# Mutating an antibody against a Clostridioides DUF6877 protein

The target is a DUF6877 family protein from Clostridioides, or possibly one domain of it. Its binding site is mostly helical, mixing charged, polar and hydrophobic side chains.

Target: MKNKVEINNIQQLNDALNKYNIPFDVLSDIDRRICGWMATGGNEDDAYIKQQYRYVEKFINLFCD

Starting antibody Fv: VH: QVQLQESGAGLVKPSETLSLTCGVAGGYFILHPWSWIRQPPGKGLEWIGEIDDEGNTNYNPSLKSRVTISVDTSKSQFSLKLSSVTAADTAVYYCARGSQVGGGYSSLDYWGQGTLVTVSS VL: DIQMTQSPSILSASVGDRVTITCRASQSIDIYLAWYQQKPGKAPTLVIYDTFLLKSGVPSRFSGTESGTEFTLTISSLQPDDFATYYCQQYNSYPYTFGQGTKLEIK

Computed backbone of the complex, before any changes:
């Protein structure tokens, strides 16, 4: 009962998205942002991607469990 | 999916306070920042301000001394008060949702229909 | 405040045309630029966010690009539903600011 999810890389993001029951529209939005960023030559360490981690953490902590 | 609806008096007397409420249905109210935007008839869009998921407000400096934006999370509503109005404040007022929270900046992905507020004696 | 300058103010075009609308920021806004479409008597609707991402349900004929502080909305083959006024908006820095609008109308 202790820790919520903590996401700091793509693998941990994928693990969290598979573990919790995330609504399709939330999954779709996150996927679009991440894939779009990578397609422009961005990488997973960029602040834009880390922003997606914070969104997913907050969603899970508030609406899952 | 997410629906926003503005409500409030459509006619306000000069020097009084314009007061609007935006009701939000669907989506995840406490995750998102919420904005007010206005558009004078026949003119462009002006951002009034926003309230974020932690209750912090940011206002357009041109209006800052007259603007208050507040939120009631239990009702999924947020509101606008604009004091000391003049005819220059006549506009269509829109509420809108910021697309994401969490350290980033948000586009406005869902808008209400808008409500005309006329300032007239 | 960051000024957003759109050009042209009015664009006349025919169905099937490729059209471009430009928005220039007075200083760097990174990628934090959105495009909105507004039809008369209606609220604006989001078309493109974060410079190049299409809002869900927006046709793929819409695209966004940037070069430095110049941002471009492109419609590859104009359709009747696309005649509207378009606004850009920056959300890099407070206060968030809109361009003055580009009216895209039938030639």
């Amino acid at each position: 009962m202790k820790n919520k999810v903590e996401i700091n890389n793509i693998q941990q993001l994928n693990d969290a998205l598979n573990k919790y029951n995330i609504p399709f529209d939330v999954l779709s939005d996150i996927d679009r942002r991440i894939c779009g960023w990578m397609a422009t030559g961005g990488n997973e360490d960029d602040a834009y991607i880390k922003q997606q981690y914070r969104y997913v953490e907050k969603f899970i902590n508030l609406f899952c469990d | 999916q997410v629906q926003l609806q503005e409500s409030g008096a459509g006619l306000v007397k000069p020097s009084e306070t314009l007061s609007l409420t935006c009701g939000v249905a669907g989506g995840y109210f406490i995750l998102h920042p919420w904005s007010w935007i206005r558009q004078p008839p026949g003119k462009g869009l002006e951002w009034i301000g926003e309230i974020d998921d932690e209750g912090n407000t940011n206002y357009n400096p041109s209006l800052k001394s007259r603007v208050t934006i507040s939120v009631d999370t239990s009702k999924s509503q947020f509101s606008l008060k604009l004091s000391s109005v003049t005819a220059a404040d006549t506009a269509v007022y829109y509420c809108a949702r910021g697309s994401q929270v969490g350290g980033g900046y948000s586009s406005l992905d869902y808008w209400g229909q808008g409500t005309l507020v006329t300032v007239s004696s | 405040d960051i000024q957003m300058t759109q050009s042209p103010s009015i664009l006349s075009a025919s169905v099937g045309d490729r059209v471009t609308i430009t928005c220039r920021a007075s200083q760097s806004i990174d990628i934090y630029l959105a495009w909105y479409q507004q039809k008369p008597g209606k609220a604006p609707t989001l078309v493109i966010y974060d410079t190049f991402l299409l809002k869900s349900g927006v046709p793929s004929r819409f695209s966004g690009t940037e070069s430095g502080t110049e941002f471009t909305l492109t419609i590859s083959s104009l359709q009747p539903d696309d005649f509207a006024t378009y606004y850009c908006q920056q959300y890099n820095s407070y206060p968030y600011t809109f361009g003055q609008g580009t009216k895209l109308e039938i030639k």

All structures and outcomes here are model predictions, so experiments might disagree. Numbering is sequential along each chain. Binder residues are marked VH or VL, and unmarked residues are the target's. Each step mutates the parent, the best design so far.

## Step 1: VL S to A at position 56

VL S56 only grazes R32.

Q: Will the target be bound less tightly after this mutation?

A: No, the prediction is about equally tight, so the parent stays. Alanine also grazes R32, suggesting the hydroxyl adds little.

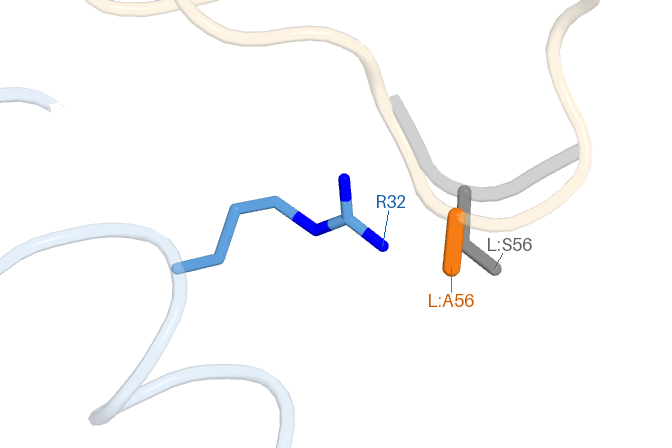
VL S to A at position 56 beside R32, with the old side chain gray, the new orange and target residues blue. Here and below, any dashes link polar atoms that lie close in one sampled model; the text goes by what most predictions agree on, which may be fewer bonds.

## Step 2: VH Q to H at position 100, V to G at 101

In CDR-H3, VH Q100 rests against R33 and Y55 and hydrogen-bonds to Q52. VH V101 touches K58.

Q: Which binds more tightly, variant or parent?

A: The variant, as modelled, and it becomes the parent. Histidine keeps glutamine's contacts and adds hydrogen bonds to D29 and R33. Glycine only brushes Q51 and Y55, while VH L31 gains L62 and VH H32 gains Y55. The polar ring may suit these polar neighbors, or glycine may let the loop settle.

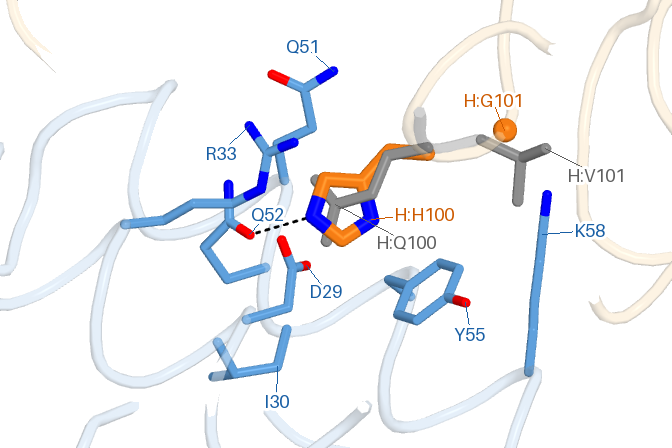
VH Q to H at position 100 and V to G at 101, near R33, Q52 and Y55.

## Step 3: VH Y to E at position 28, I to V at 30, L to I at 31; VL Y to L at 49

All three VH residues touch F63. VH Y28 also covers V26 and F59 and hydrogen-bonds to D25. VL Y49 lies against R33.

Q: Do these mutations strengthen the hold?

A: No, predicted binding weakens. Glutamate keeps only F59, VH I31 misses L62, and VL L49 hardly reaches R33. Losing two broad aromatic rings is a plausible cause.

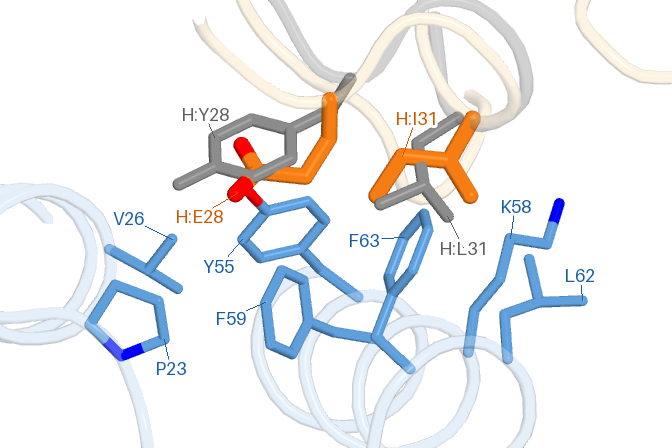
VH Y to E at position 28 and L to I at 31, near V26, F59 and F63.

## Step 4: VH P to D at position 33; VL N to D at 92

Neither original residue steadily contacts the target.

Q: Will these aspartates loosen binding?

A: No, computed binding is similar, and the parent stays. Neither new charge finds a target partner.

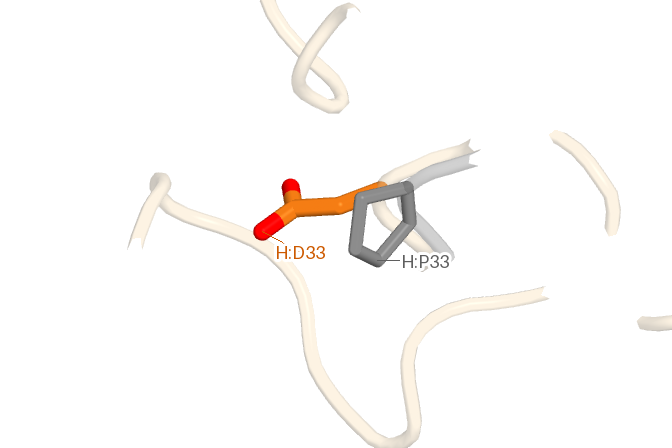
VH P to D at position 33, with no target residue nearby.

## Step 5: VL Y to L at position 94

VL Y94, in CDR-L3, makes no lasting target contact.

Q: Which holds more tightly, variant or parent?

A: The parent is predicted to. Leucine makes no contact either, yet VH Y28 loses V26 and VH H32 loses Y55. The effect seems indirect.

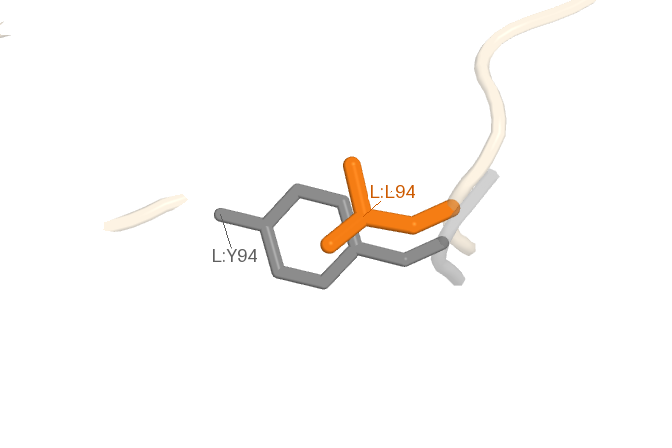
VL Y to L at position 94, away from the target.

## Step 6: VL D to S at position 30

VL D30, in CDR-L1, has no steady target partner.

Q: Does serine strengthen binding?

A: No, modelled binding hardly moves, and the parent stays. Serine also sits clear of the target.

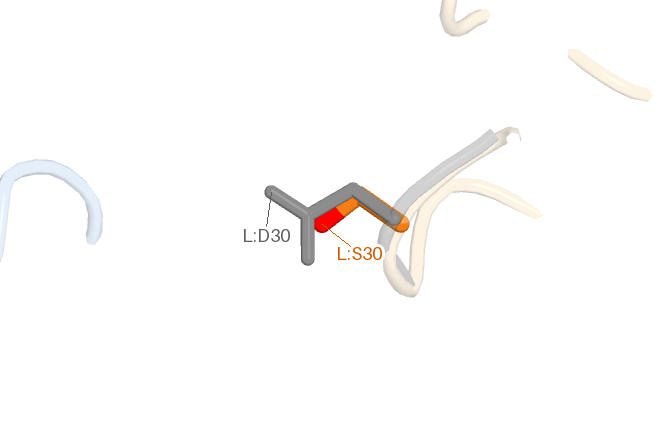
VL D to S at position 30, with no target residue nearby.

## Step 7: VH D to S at position 53, S to Y at 99; VL I to M at 31, F to N at 52

VH D53 forms a salt bridge with K58, and VH S99 skims R33. VL I31 meets W37 and Y48, and VL F52 meets T40.

Q: Will the target be bound less tightly?

A: Yes, far less tightly in the prediction. Tyrosine hydrogen-bonds to D29 and R33, and methionine keeps both partners. But the salt bridge goes, asparagine scarcely reaches T40, and VH H100 stops resting on R33. These losses may outweigh the new bonds.

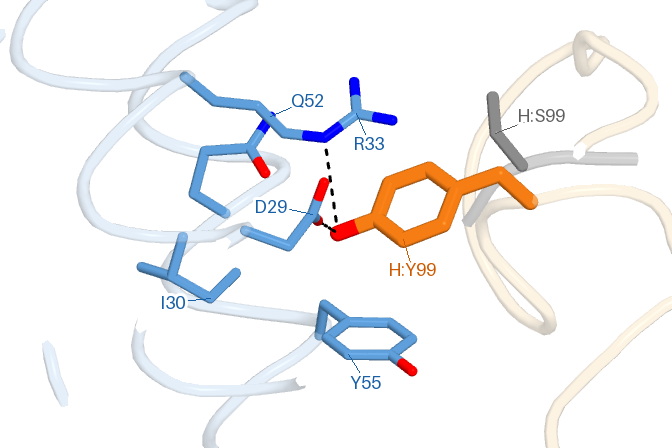
VH S to Y at position 99, near D29 and R33.

## Step 8: VH I to E at position 30, G to N at 98

VH I30 leans on F63, while VH G98 has no steady contact.

Q: Does variant or parent bind more tightly?

A: Neither, by the predictions, so the parent stays. A backbone hydrogen bond between VH E30 and K58 may offset losing F63. Asparagine finds no partner.

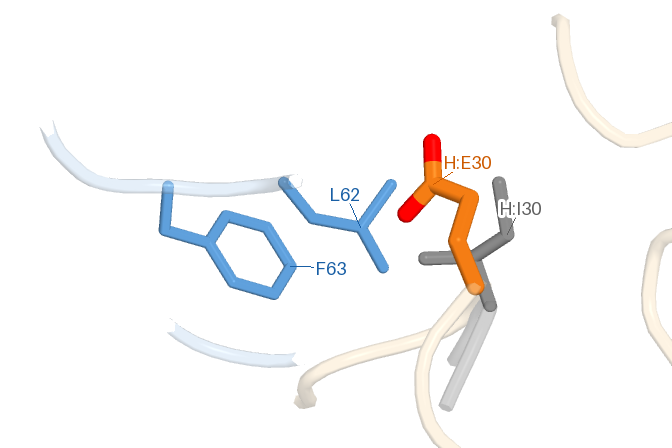
VH I to E at position 30, near L62 and F63.

## Step 9: VH H to W at position 100

VH H100 hydrogen-bonds to D29, R33 and Q52.

Q: Does tryptophan strengthen the hold?

A: No, computed binding weakens. Tryptophan lies against R54 and Y55 without those bonds, suggesting bulk cannot replace polar fit.

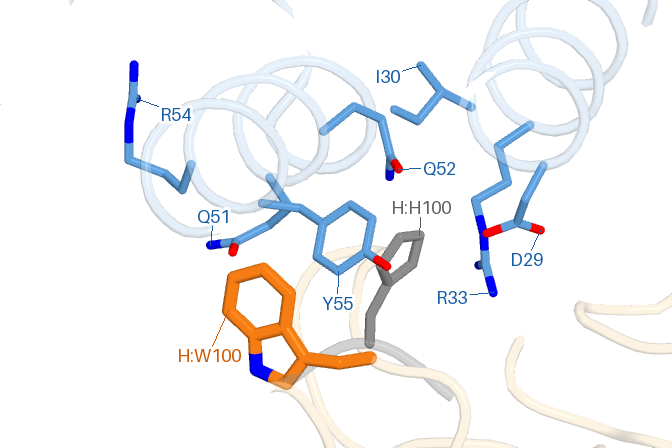
VH H to W at position 100, near Q52, R54 and Y55.

## Step 10: VH I to E at position 30, D to G at 53, N to S at 56; VL K to F at 55

VH I30 touches F63, and VH D53 pairs with K58. The other two lack steady contacts.

Q: Will these mutations loosen binding?

A: No, predicted binding tightens, making this the parent. Glutamate meets L62, VH H100 presses against Q51 and Q52, and VL Y32 hydrogen-bonds to Q51. The other three new residues make no steady contact. A closer overall fit may repay the lost salt bridge, though no single mutation can be credited.

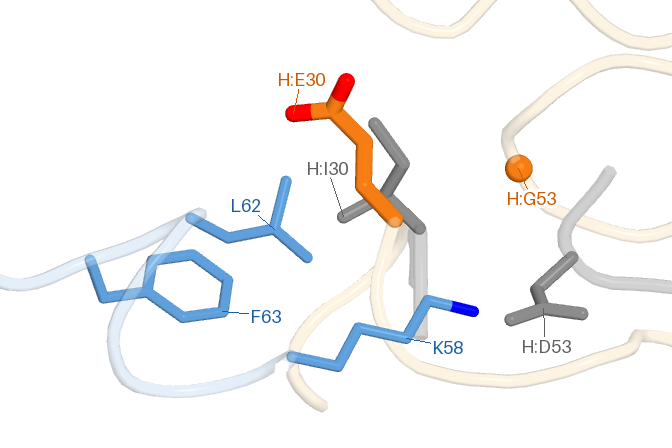
VH I to E at position 30 and D to G at 53, near K58, L62 and F63.

## Step 11: VH H to Q at position 100, Y to H at 105

Both original residues touch Q51, and VH H100 also engages R33, Q52 and Y55.

Q: Which binds more tightly, variant or parent?

A: They look equivalent as modelled, so the parent stays. Contacts with Q51 disappear, but glutamine keeps R33, Y55 and the Q52 hydrogen bond, which may matter more.

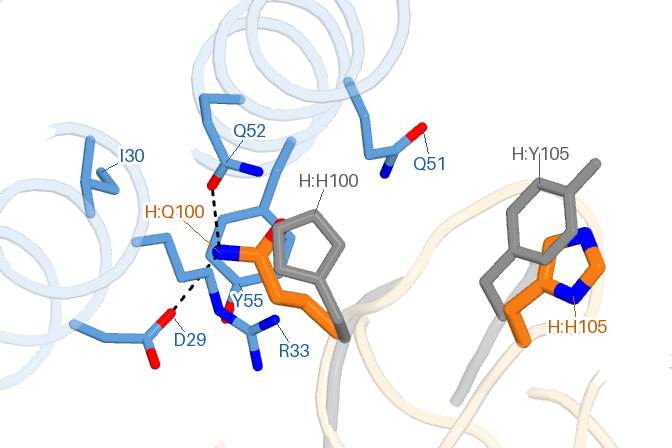
VH H to Q at position 100 and Y to H at 105, near Q51 and Q52.

## Step 12: VH H to L at position 100, G to D at 104; VL Y to R at 32, L to R at 54

VH H100 hydrogen-bonds to Q52, and VL Y32 to Q51. VL L54 grazes R32, and VH G104 has no steady partner.

Q: Do these mutations strengthen binding?

A: No, predicted binding is far weaker. Leucine keeps Y55 and makes a backbone hydrogen bond with R33, but both original bonds vanish, and VH Y28 loses D25. The new charged residues barely engage. Lost polar contacts are a likely cause.

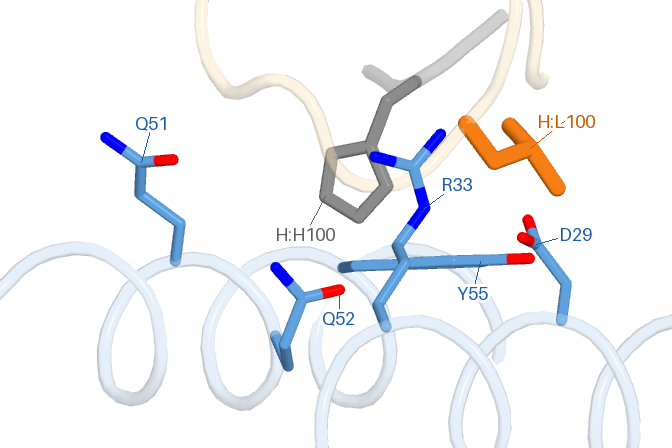
VH H to L at position 100, near R33, Q52 and Y55.

## Step 13: VH S to A at position 107

VH S107, in CDR-H3, makes no lasting target contact.

Q: Will alanine loosen binding?

A: No, computed binding tightens, and this becomes the parent. Alanine stays off the target, but VH S99 gains a backbone hydrogen bond with R33 and VL Y49 reaches R32, while VH H32 loses Y55. The loop may shift, though the contacts give no clear explanation.

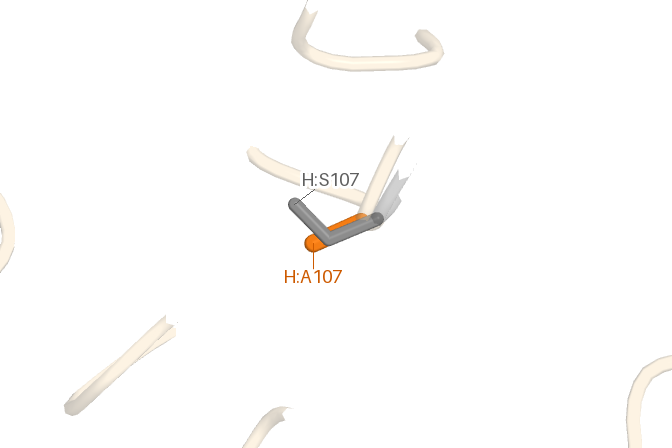
VH S to A at position 107, away from the target.

## Step 14: VH S to T at position 99, G to N at 101

VH S99 has its backbone bond with R33, and VH G101 skims Y55 and K58.

Q: Which holds more tightly, variant or parent?

A: The parent, by a wide predicted margin. Both replacements only graze the target, the backbone bond goes, and VH H100 leaves R33. Larger neighbors may crowd the histidine.

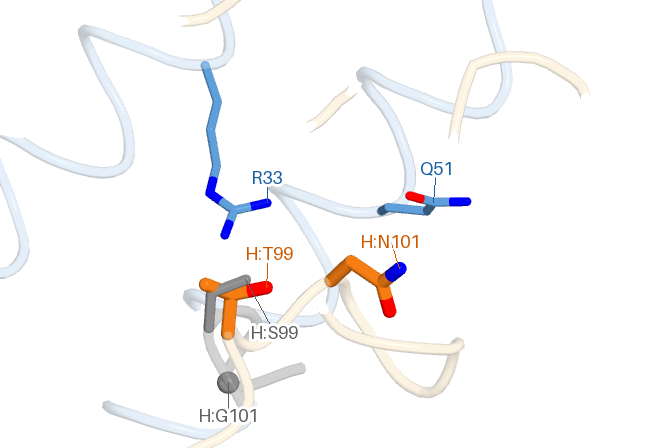
VH S to T at position 99 and G to N at 101, near R33 and Q51, with the parent overlaid on the new pose.

## Step 15: VH H to D at position 100, G to P at 101

VH H100 engages R33, Q51, Q52 and Y55, while VH G101 brushes Y55 and K58.

Q: Does this pair strengthen the hold?

A: No, modelled binding is much weaker. Proline engages Y55 and K58, but aspartate misses Q52, and VL D50 loses its salt bridge with R33. A shorter side chain on a stiffer loop probably fits poorly.

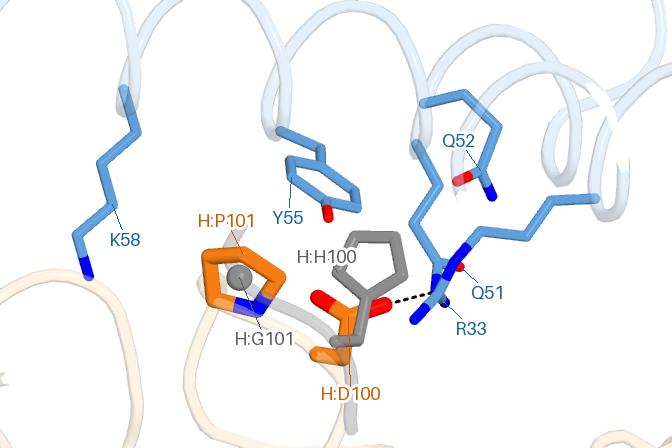
VH H to D at position 100 and G to P at 101, near R33, Y55 and K58.

## Step 16: VH H to W at position 100

In this parent, VH H100 hydrogen-bonds to Q52 amid R33, Q51 and Y55.

Q: Will tryptophan loosen binding here?

A: Yes, predicted binding drops sharply. Tryptophan keeps Y55 and makes a backbone bond with R33, but again loses Q52, probably because it is too bulky.

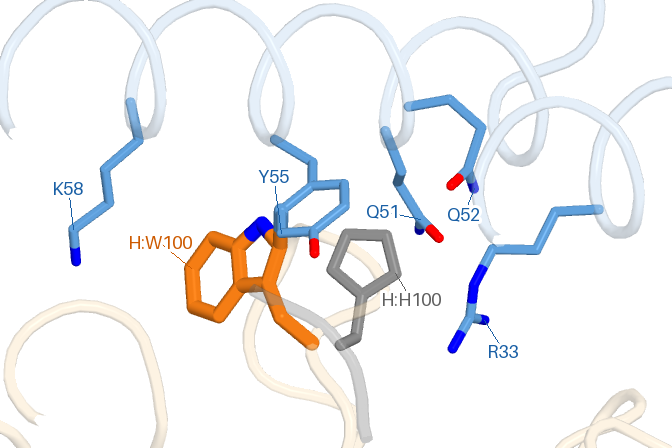
VH H to W at position 100, near R33, Q52 and Y55.

## What this target wants

The best design comes from step 13, carries the mutations of steps 2 and 10, and is predicted to bind far better than the start.

Final design: VH: QVQLQESGAGLVKPSETLSLTCGVAGGYFELHPWSWIRQPPGKGLEWIGEIDGEGSTNYNPSLKSRVTISVDTSKSQFSLKLSSVTAADTAVYYCARGSHGGGGYSALDYWGQGTLVTVSS VL: DIQMTQSPSILSASVGDRVTITCRASQSIDIYLAWYQQKPGKAPTLVIYDTFLLFSGVPSRFSGTESGTEFTLTISSLQPDDFATYYCQQYNSYPYTFGQGTKLEIK

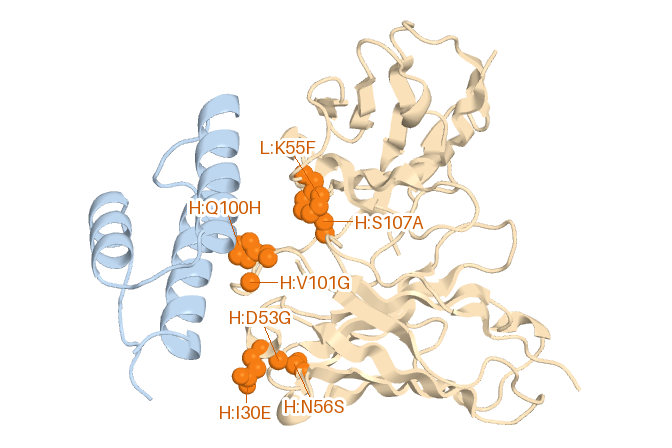
The final complex, with the target pale blue, the binder pale orange and mutated side chains as orange spheres.

The predictions favor histidine or glutamine at VH 100, hydrogen-bonding to Q52 while resting on R33 and Y55. Small residues accompany it in the best design: VH S99, VH G101 and VH A107.

They also favor aromatic VH Y28 and aliphatic VH L31 over the hydrophobic patch around F59. VL D50 supplies a negative charge for R33, which VL Y49 and VL L53 also touch, and the ring of VL F52 covers G36, W37 and T40.

They argue against tryptophan at VH 100 and leucine at VL 94. Less certainly, since these came in combinations, they disfavor leucine or aspartate at VH 100, enlarging its neighbors, and removing the rings at VH 28, VL 32, VL 49 or VL 52.